The target is an ATP-binding protein from Actinomycetes, or possibly one domain of it: MEVKIGVTDSSRELVISSAQTPDEVEKLVTTALSQGSDQPGLLSLTDEKGRRFLVQTAKIAYVEIGIADSRRVGFGIGSDAATGAS

The starting binder is an antibody Fv: VH: QVQLVQSGGGVVQPRRSLRLSCAASGFTFSDYLMHWVRQAPGKGLEWVAVIWLGNDGKYYADSVKGRFTVSRDNSKNTLYLQMNSLRAEDTSVYYCARDNQELEGVVVVDSGFGTWGQGTLVTVSS VL: QPVLTQPPSASGSPGQRVTISCSGSSSNDIIDVVNWYQQLPGTAPKLLIYSNSERASGVPDRFSGSKSGTSASLAISGLQSEDEAVYYCAALDPLRGAEVVFGGGTKLTVL

Predicted complex (target, then binder):
């Protein structure tokens, strides 16, 4: 499933294809955001290809978890409209 | 050519302070995460600290928290380690090392420590 | 804190293949991205393998890295006398994110 991370002061949106469940990713995000004040918080996520991404929590504007529409995964409504083209 | 040249080591008494320097050349120093790694005589490698590009990006091993401060001066291409309240167990060769780039607040971990300084001996002895 | 365990020593004769293991003490997390370093006596460490299996620039193809589950391996084929060194595995601590953990090192002797 897809995880999107908005980075503050940047037009960049980080998109990660995670093999973890939405609940597992939410726990990682929550844990990173709740890290103590003796060191800055850090979010660490690994994509399906094994690439590790590090983002300081102070630079995270938002995290969007599990945005994939089940209809889009199921080849749904958009496909019917697109196949009508000449 | 990518190079890290270290200075600032020596023999100091316990509870005293010392600052290590690591001068970088051959790459855009300000784009890279930088680390300190130490090695006690006859022992293995121990990670000490990392500094990211911003002032808020400093992380330390538990063994040095509150006593050591990592810093950088990007205008001088120089990494520093300020070591306060030194103890006998801090006796080590200290290495600086270059890590991955940080790009727009994100680090993709796709390399290891590919460039190391030559090492600087710090001996804490009474 | 996760611990990376390596055998303290290994040995082989010239031309043989030697494998050095690296395993995490925590069952749930450590062997995700592993790097390997060679340290010759009196010198700084040198990167051999990054991202589990990628050879660093200038490293001969007789050095190879692999990962299986919670353990990683460095293999050296066609062993040569100049391979006598201490070898360290390293991994990023997934719980702390920024901390690098080194194994205890394996002293390789070429007989």
């Amino acid at each position: 499933m897809e995880v999107k991370i908005g980075v503050t002061d940047s037009s960049r949106e980080l998109v990660i294809s995670s093999a973890q469940t939405p609940d597992e990713v939410e726990k990682l995000v929550t844990t990173a955001l709740s890290q103590g004040s003796d060191q800055p918080g850090l979010l660490s996520l690994t994509d399906e290809k094994g690439r590790r991404f590090l983002v300081q929590t102070a630079k995270i504007a938002y995290v969007e978890i599990g945005i994939a529409d089940s209809r889009r995964v199921g080849f749904g409504i958009g496909s019917d409209a697109a196949t009508g083209a000449s | 050519q990518v190079q890290l040249v270290q200075s600032g080591g020596g023999v100091v008494q316990p509870r005293r302070s010392l600052r290590l320097s690591c001068a970088a050349s051959g790459f855009t120093f300000s784009d890279y995460l930088m680390h300190w790694v130490r090695q006690a005589p006859g022992k293995g490698l121990e990670w000490v600290a990392v500094i990211w590009l911003g002032n808020d990006g400093k992380y330390y091993a538990d063994s040095v928290k509150g006593r050591f401060t990592v810093s950088r001066d990007n205008s001088k291409n120089t990494l520093y380690l300020q070591m306060n309240s030194l103890r006998a167990e801090d006796t080590s060769v200290y290495y600086c090392a270059r890590d991955n780039q940080e790009l727009e607040g994100v680090v993709v971990v796709d390399s290891g420590f590919g460039t190391w300084g030559q090492g600087t001996l710090v001996t804490v002895s009474s | 804190q996760p611990v990376l365990t390596q055998p303290p020593s290994a040995s082989g004769s010239p031309g043989q293949r030697v494998t050095i293991s690296c395993s995490g003490s925590s069952s749930n997390d450590i062997i995700d991205v592993v790097n390997w370093y060679q340290q010759l006596p009196g010198t700084a460490p040198k990167l051999l393998i990054y991202s589990n299996s990628e050879r660093a620039s200038g490293v001969p193809d007789r050095f190879s890295g692999s990962k299986s589950g919670t353990s990683a391996s460095l293999a050296i084929s066609g062993l040569q006398s100049e391979d006598e060194a201490v070898y360290y595995c390293a991994a990023l601590d997934p719980l702390r994110g920024a901390e690098v953990v080194f194994g205890g090192g394996t002293k390789l002797t070429v007989l």

The site centers on the target's Gly50 to Gln56 strand, with nearby strand residues Val7, Leu14, Leu42 and Thr46 and a loop carrying Gln39 and Pro40. At the start, CDR-H3 pairs backbone to backbone with the central strand, CDR-H2 lies against the loop and Leu42, and the light chain meets Thr46, Arg52 and Leu54.

Binder residues are marked HC or LC for heavy or light chain, unmarked residues are the target's, and numbering runs sequentially along each chain. All structures and binding effects here come from computation rather than experiment.

## Mutant 1

What does HC Asp56Gly + HC Leu103Gln + LC Arg96Tyr + LC Gly97Pro do to the starting design?

Prediction: The set is neutral, so the start remains the parent, our best design so far. In CDR-L3, LC Tyr96 settles against Gln35 and LC Pro97 against Leu42 and Ser44, where the old residues only grazed the target. The HC positions make little contact before or after. Extra contact need not make a better design.

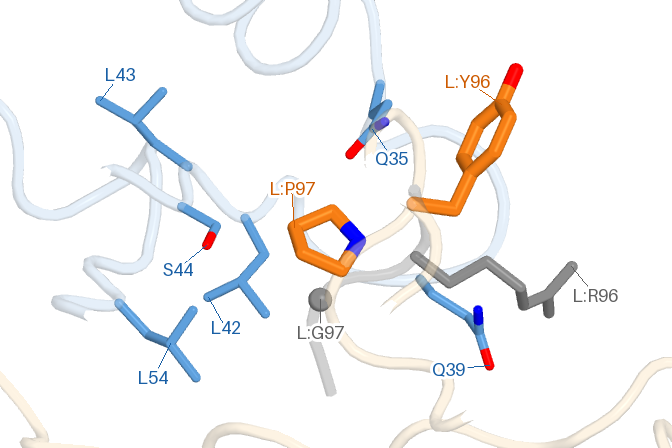
LC Gly97Pro and LC Arg96Tyr near Gln35, Leu42 and Ser44, with old side chains gray, new ones orange and target residues blue. The close-ups each come from a single predicted structure, whose polar contacts are dashed; some don't hold up in repeat predictions, and the text doesn't count them.

## Mutant 2

How does HC Gly57Ser + HC Asp110Glu fare?

Prediction: It comes out ahead and becomes the parent. HC Ser57 hydrogen bonds to Gln56, which the glycine only brushed. HC Asp110 had no stable partner, whereas the longer HC Glu110 lies along Arg52, forming a salt bridge and a backbone hydrogen bond. Either polar pairing could account for the gain.

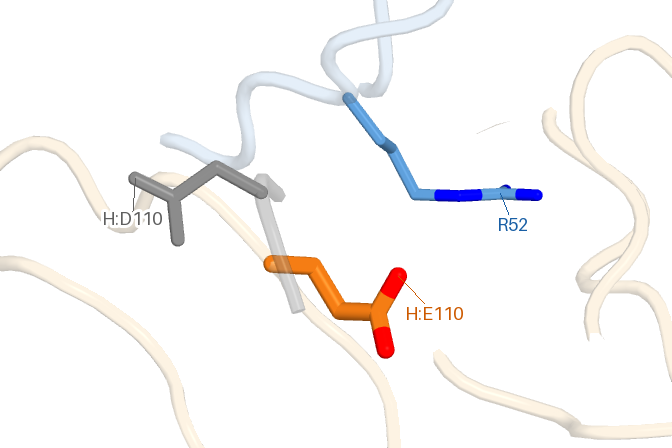
HC Asp110Glu beside Arg52, with the old binder laid onto the new pose.

## Mutant 3

What should we expect from two new rings, HC Ser57Pro + LC Leu92Phe?

Prediction: Computed affinity hardly moves, and the parent stays. HC Pro57 trades the hydrogen bond for packing against Pro40 and Gln56. LC Phe92 still rests on Arg52, while a backbone hydrogen bond to that residue passes from LC position 92 to LC Gly97. These exchanges may cancel out.

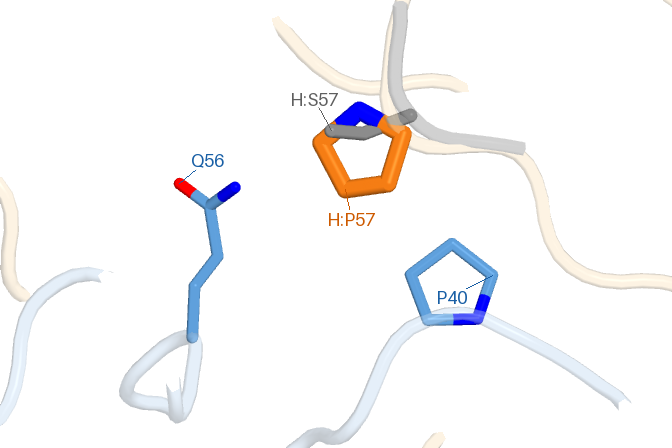
HC Ser57Pro beside Pro40 and Gln56.

## Mutant 4

Which way does HC Tyr59His + LC Leu92Glu go?

Prediction: It falls far behind the parent. HC Tyr59 covered Gln39, Pro40 and Leu42 and hydrogen bonded to the Pro40 backbone and Gln56, while LC Leu92 lay against Arg52. The mutant cannot be placed reliably, so we can only infer that histidine lacks the reach, or that glutamate is a poor substitute for nonpolar packing.

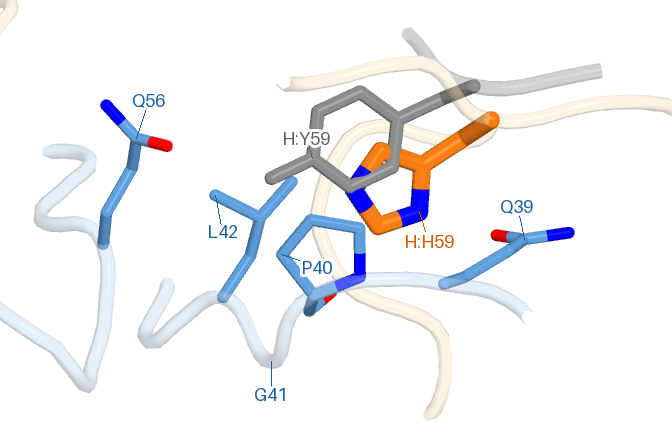
HC Tyr59His with Gln39, Pro40, Leu42 and Gln56.

## Mutant 5

Each mutation in HC Val107Ile + LC Val33Ile adds a single carbon; does it matter?

Prediction: The pair is deleterious and is dropped. HC Ile107 keeps Leu14, Phe53 and Val55 and adds Val7. LC Ile33 keeps Thr46, Gly50 and Arg52 and adds Arg51, but loses a backbone hydrogen bond to Arg52. Crowding is possible, though the contacts do not clearly explain the loss.

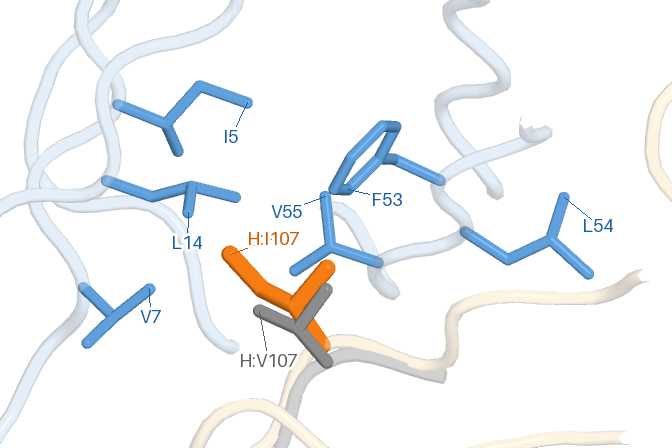
HC Val107Ile among Val7, Leu14, Phe53 and Val55.

## Mutant 6

What happens when LC Leu95Ser + LC Val100Trp shrinks one CDR-L3 side chain and enlarges another?

Prediction: Computed affinity rises, giving a new parent. LC Ser95 largely lets go of Lys27, Leu28 and Thr31, but LC Trp100 reaches Leu54, where valine had no lasting contact. HC Glu110 also gains Leu54. Covering this nonpolar strand residue may be worth more than touching the helix, though neither mutation is tested alone.

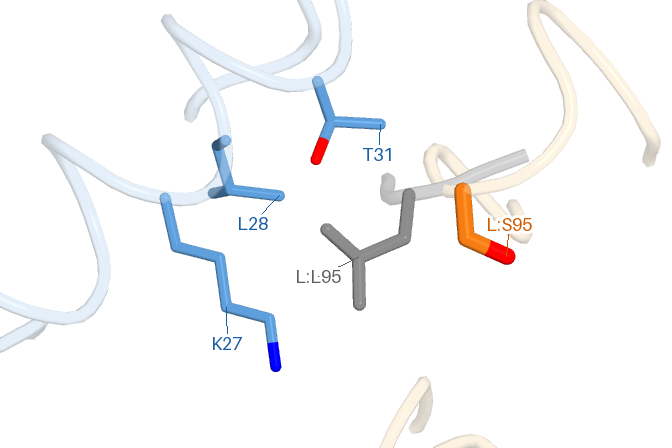
LC Leu95Ser beside Lys27, Leu28 and Thr31.

## Mutant 7

Where does HC Val106Leu + LC Asn52Tyr land?

Prediction: Far behind the parent. HC Val106 touched Val7 and Lys59; the leucine instead takes Leu14 and Phe53, and HC Val107 loses both, along with Val55. Despite a new backbone bond to Leu54, this rearrangement may seat CDR-H3 less well. LC Tyr52 loses the asparagine's faint contact with Gly50.

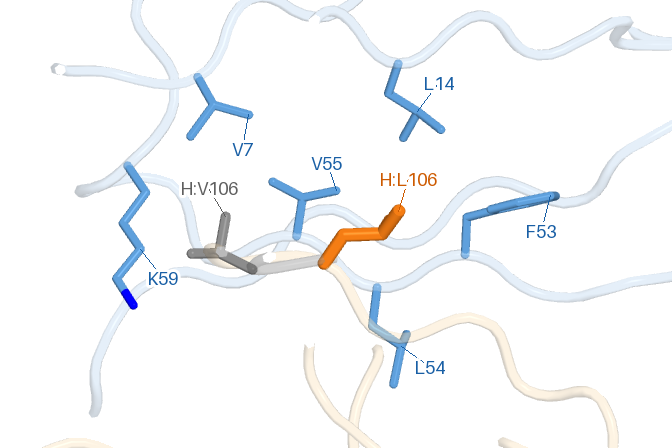
HC Val106Leu with Val7, Leu14, Phe53 and Lys59.

## Mutant 8

And HC Gly105Tyr + LC Asn52Ser + LC Pro94Phe + LC Arg96Asn?

Prediction: The combination is very harmful, and the parent stands. HC Tyr105 finds Val7, and LC Phe94 meets Arg52 and Leu54 where proline touched Leu28; the other two new residues hold nothing. The binder shifts, pulling HC Val106 off Val7, HC Val107 off Val55 and HC Val109 off Arg51. The added rings may be displacing a better fit.

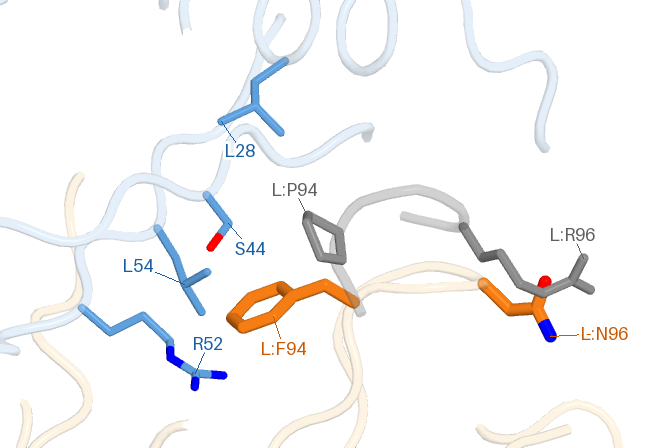
LC Pro94Phe and LC Arg96Asn with Leu28, Ser44, Arg52 and Leu54.

## Mutant 9

How does the interface respond to HC Trp52Glu + LC Ser51His?

Prediction: Expected affinity falls sharply, and neither mutation is kept. HC Trp52 spanned Leu42, Leu54 and Gln56, and LC Ser51 hydrogen bonded to the Gly50 backbone. No dependable structure emerges, but a charge against two leucines is a plausible cost, as is a ring in the serine's place.

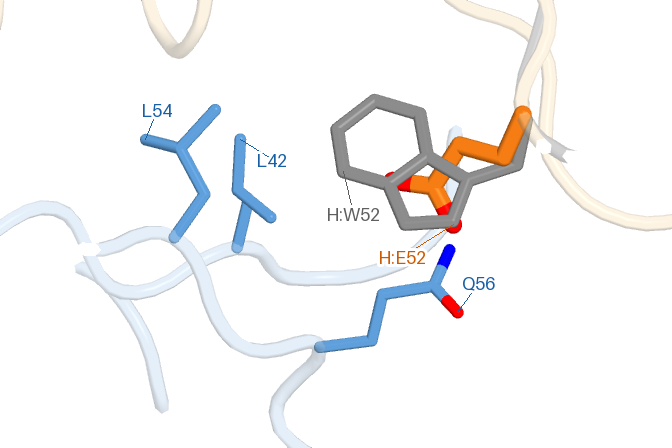
HC Trp52Glu laid onto the parent's pose, near Leu42, Leu54 and Gln56.

## Mutant 10

HC Tyr59Ser + LC Arg96Trp removes one aromatic side chain and adds another; what is the balance?

Prediction: Strongly deleterious, so the parent is retained. The binding mode is uncertain. Serine is probably too short to replace the tyrosine's packing and hydrogen bonds around Pro40, and tryptophan, at a position that only skimmed Gln35 and Gln39, brings no evident rescue.

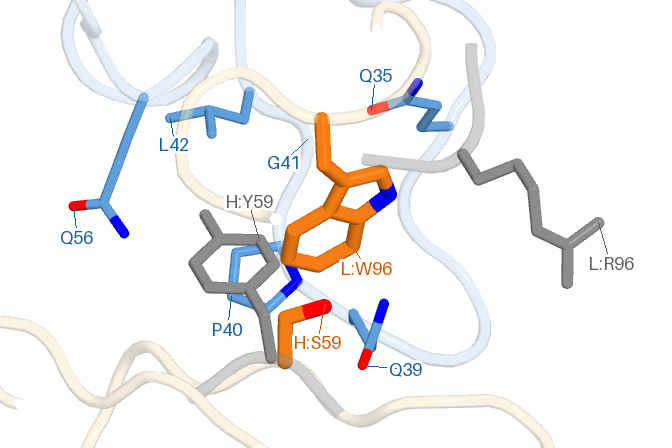
HC Tyr59Ser and LC Arg96Trp laid onto the parent's pose, near Gln35, Gln39, Pro40 and Gln56.

## Mutant 11

What about HC Trp52Tyr + LC Val33Ser?

Prediction: This mutant comes out behind and is set aside. HC Tyr52 keeps Gln56 but loses Leu42 and Leu54. LC Ser33 swaps packing against Thr46 and Gly50 for a hydrogen bond to the Gly50 backbone. Both give up nonpolar contact, which the new bond apparently does not repay.

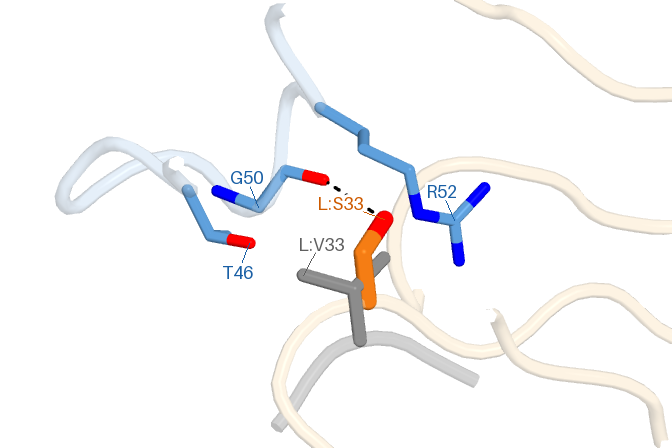
LC Val33Ser beside Thr46, Gly50 and Arg52.

## Mutant 12

What follows from HC Asn100Asp + HC Val106Asn + HC Gly112Arg + LC Ala56Pro?

Prediction: The set is beneficial, and all four mutations enter the parent. HC Asn106 only skims Val7 and Lys59, where valine packed, and the other three positions have no stable target contact before or after. HC Glu110 takes over Arg51 from HC Val109, and both HC Trp52 and HC Glu110 lose Leu54. These contacts do not explain the gain.

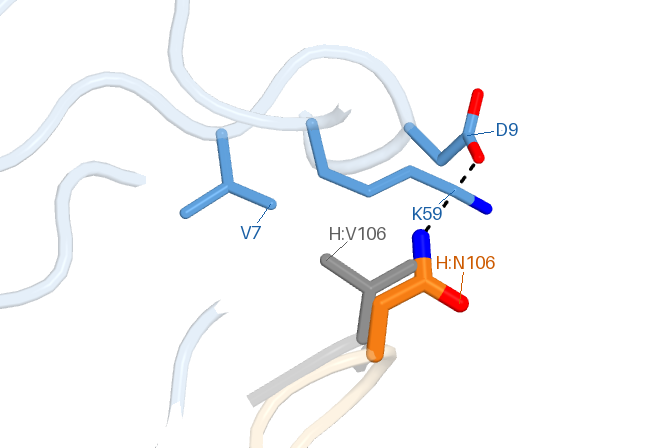
HC Val106Asn near Val7, Asp9 and Lys59.

## Mutant 13

How would you rank HC Ser111Asp + LC Asp32Ser + LC Val33Ile + LC Gly97Ala?

Prediction: Modelled affinity falls steeply, leaving the parent in place. With no trustworthy complex, we have only suspects. LC Asp32 hydrogen bonded to Thr46, LC Ile33 also appeared in mutant 5, and HC Asp111 could put a charge near Leu54. LC Gly97 had merely brushed Gln35.

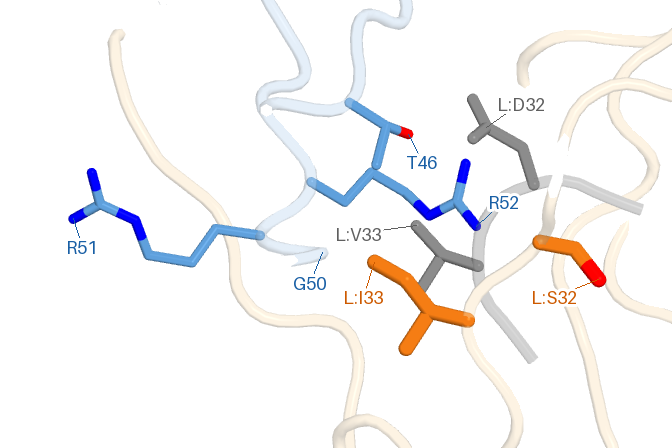
LC Val33Ile and LC Asp32Ser with Thr46, Gly50, Arg51 and Arg52.

## Mutant 14

Is HC Tyr59Ile + HC Ser111Gly helpful, harmless or harmful?

Prediction: Very harmful, and it is not kept. No reliable pose is found. Isoleucine is nonpolar but lacks the tyrosine's ring and hydroxyl, and glycine may loosen CDR-H3 near Leu54. Histidine, serine and isoleucine at HC position 59 all accompany large losses, which points to the tyrosine, although each comes with a second mutation.

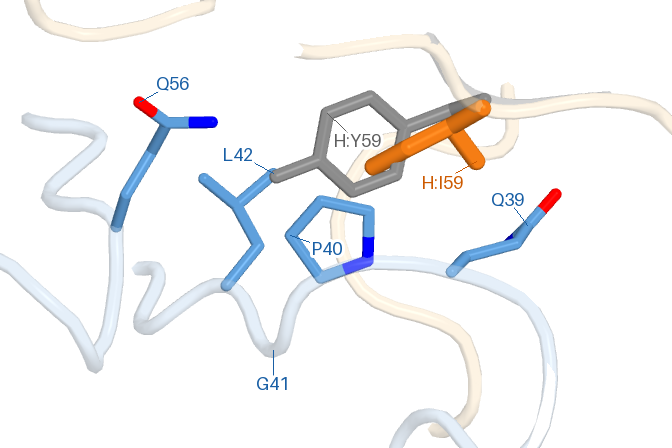
HC Tyr59Ile laid onto the parent's pose, near Gln39, Pro40, Leu42 and Gln56.

## Mutant 15

What is the effect of HC Asn106Pro + HC Glu110Asp?

Prediction: It is neutral, and the parent stays. HC Pro106 firms up the contact with Val7. HC Asp110 preserves the packing against Arg51 and the backbone pairing with Arg52, adding another hydrogen bond to that backbone. In this parent, the pairing may matter more than side-chain length.

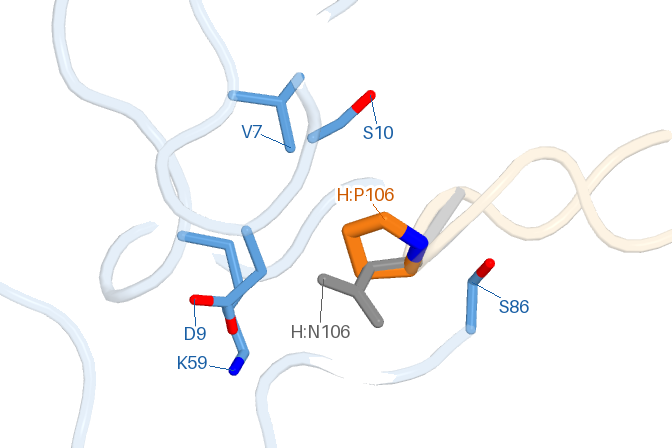
HC Asn106Pro near Val7, Asp9, Ser10 and Lys59.

## Mutant 16

And if that proline has a different partner, in HC Ser57Gly + HC Asn106Pro?

Prediction: The pair is harmless but does not displace the parent. HC Gly57 gives up the hydrogen bond to Gln56, while HC Pro106 rests against Val7 and Lys59 and HC Trp52 regains Leu54. Either the bond is worth little here or the packing offsets its loss.

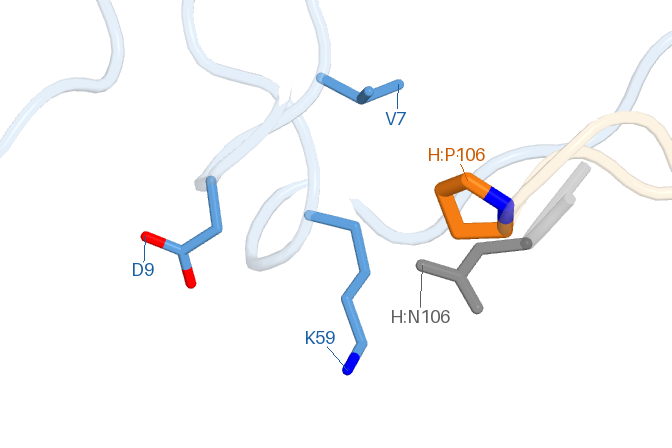
HC Asn106Pro with Val7, Asp9 and Lys59.

## What does this target want?

Mutant 12 is the best design and comes out far ahead of the start in the prediction. It carries HC Gly57Ser + HC Asn100Asp + HC Val106Asn + HC Asp110Glu + HC Gly112Arg + LC Ala56Pro + LC Leu95Ser + LC Val100Trp.

Its sequence is: VH: QVQLVQSGGGVVQPRRSLRLSCAASGFTFSDYLMHWVRQAPGKGLEWVAVIWLGNDSKYYADSVKGRFTVSRDNSKNTLYLQMNSLRAEDTSVYYCARDDQELEGNVVVESRFGTWGQGTLVTVSS VL: QPVLTQPPSASGSPGQRVTISCSGSSSNDIIDVVNWYQQLPGTAPKLLIYSNSERPSGVPDRFSGSKSGTSASLAISGLQSEDEAVYYCAALDPSRGAEWVFGGGTKLTVL

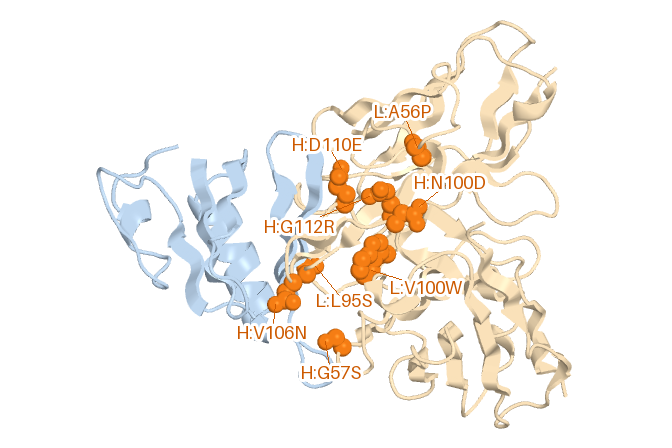
The final complex, with the target pale blue, the binder pale orange and side chains that differ from the start as orange spheres.

The predictions favor a CDR-H3 that pairs with the target's strand. In the confidently modelled final interface, the backbone of HC Val108 bonds to Leu54 and that of HC Glu110 to Arg52, with aspartate also tolerated there. Compact valines supply the packing, HC Val107 against Leu14, Phe53 and Val55, and HC Val109 against Phe53.

In CDR-H2 they favor large aromatics: HC Trp52 over Leu42 and Gln56, and HC Tyr59 with both ring and hydroxyl at the Gln39 and Pro40 loop. HC position 57 is more permissive. From the light chain, they favor a hydrogen bond from LC Asp32 to Thr46, the small nonpolar LC Val33 beside Gly50, and hydrophobic cover for Leu54 from LC Leu92 and LC Trp100.

Because the mutations always come in groups, single-residue lessons remain inferences. Still, the predictions argue against shrinking the CDR-H2 aromatics, putting charges in place of nonpolar contacts, and adding bulk that moves the CDR-H3 valines off their patch.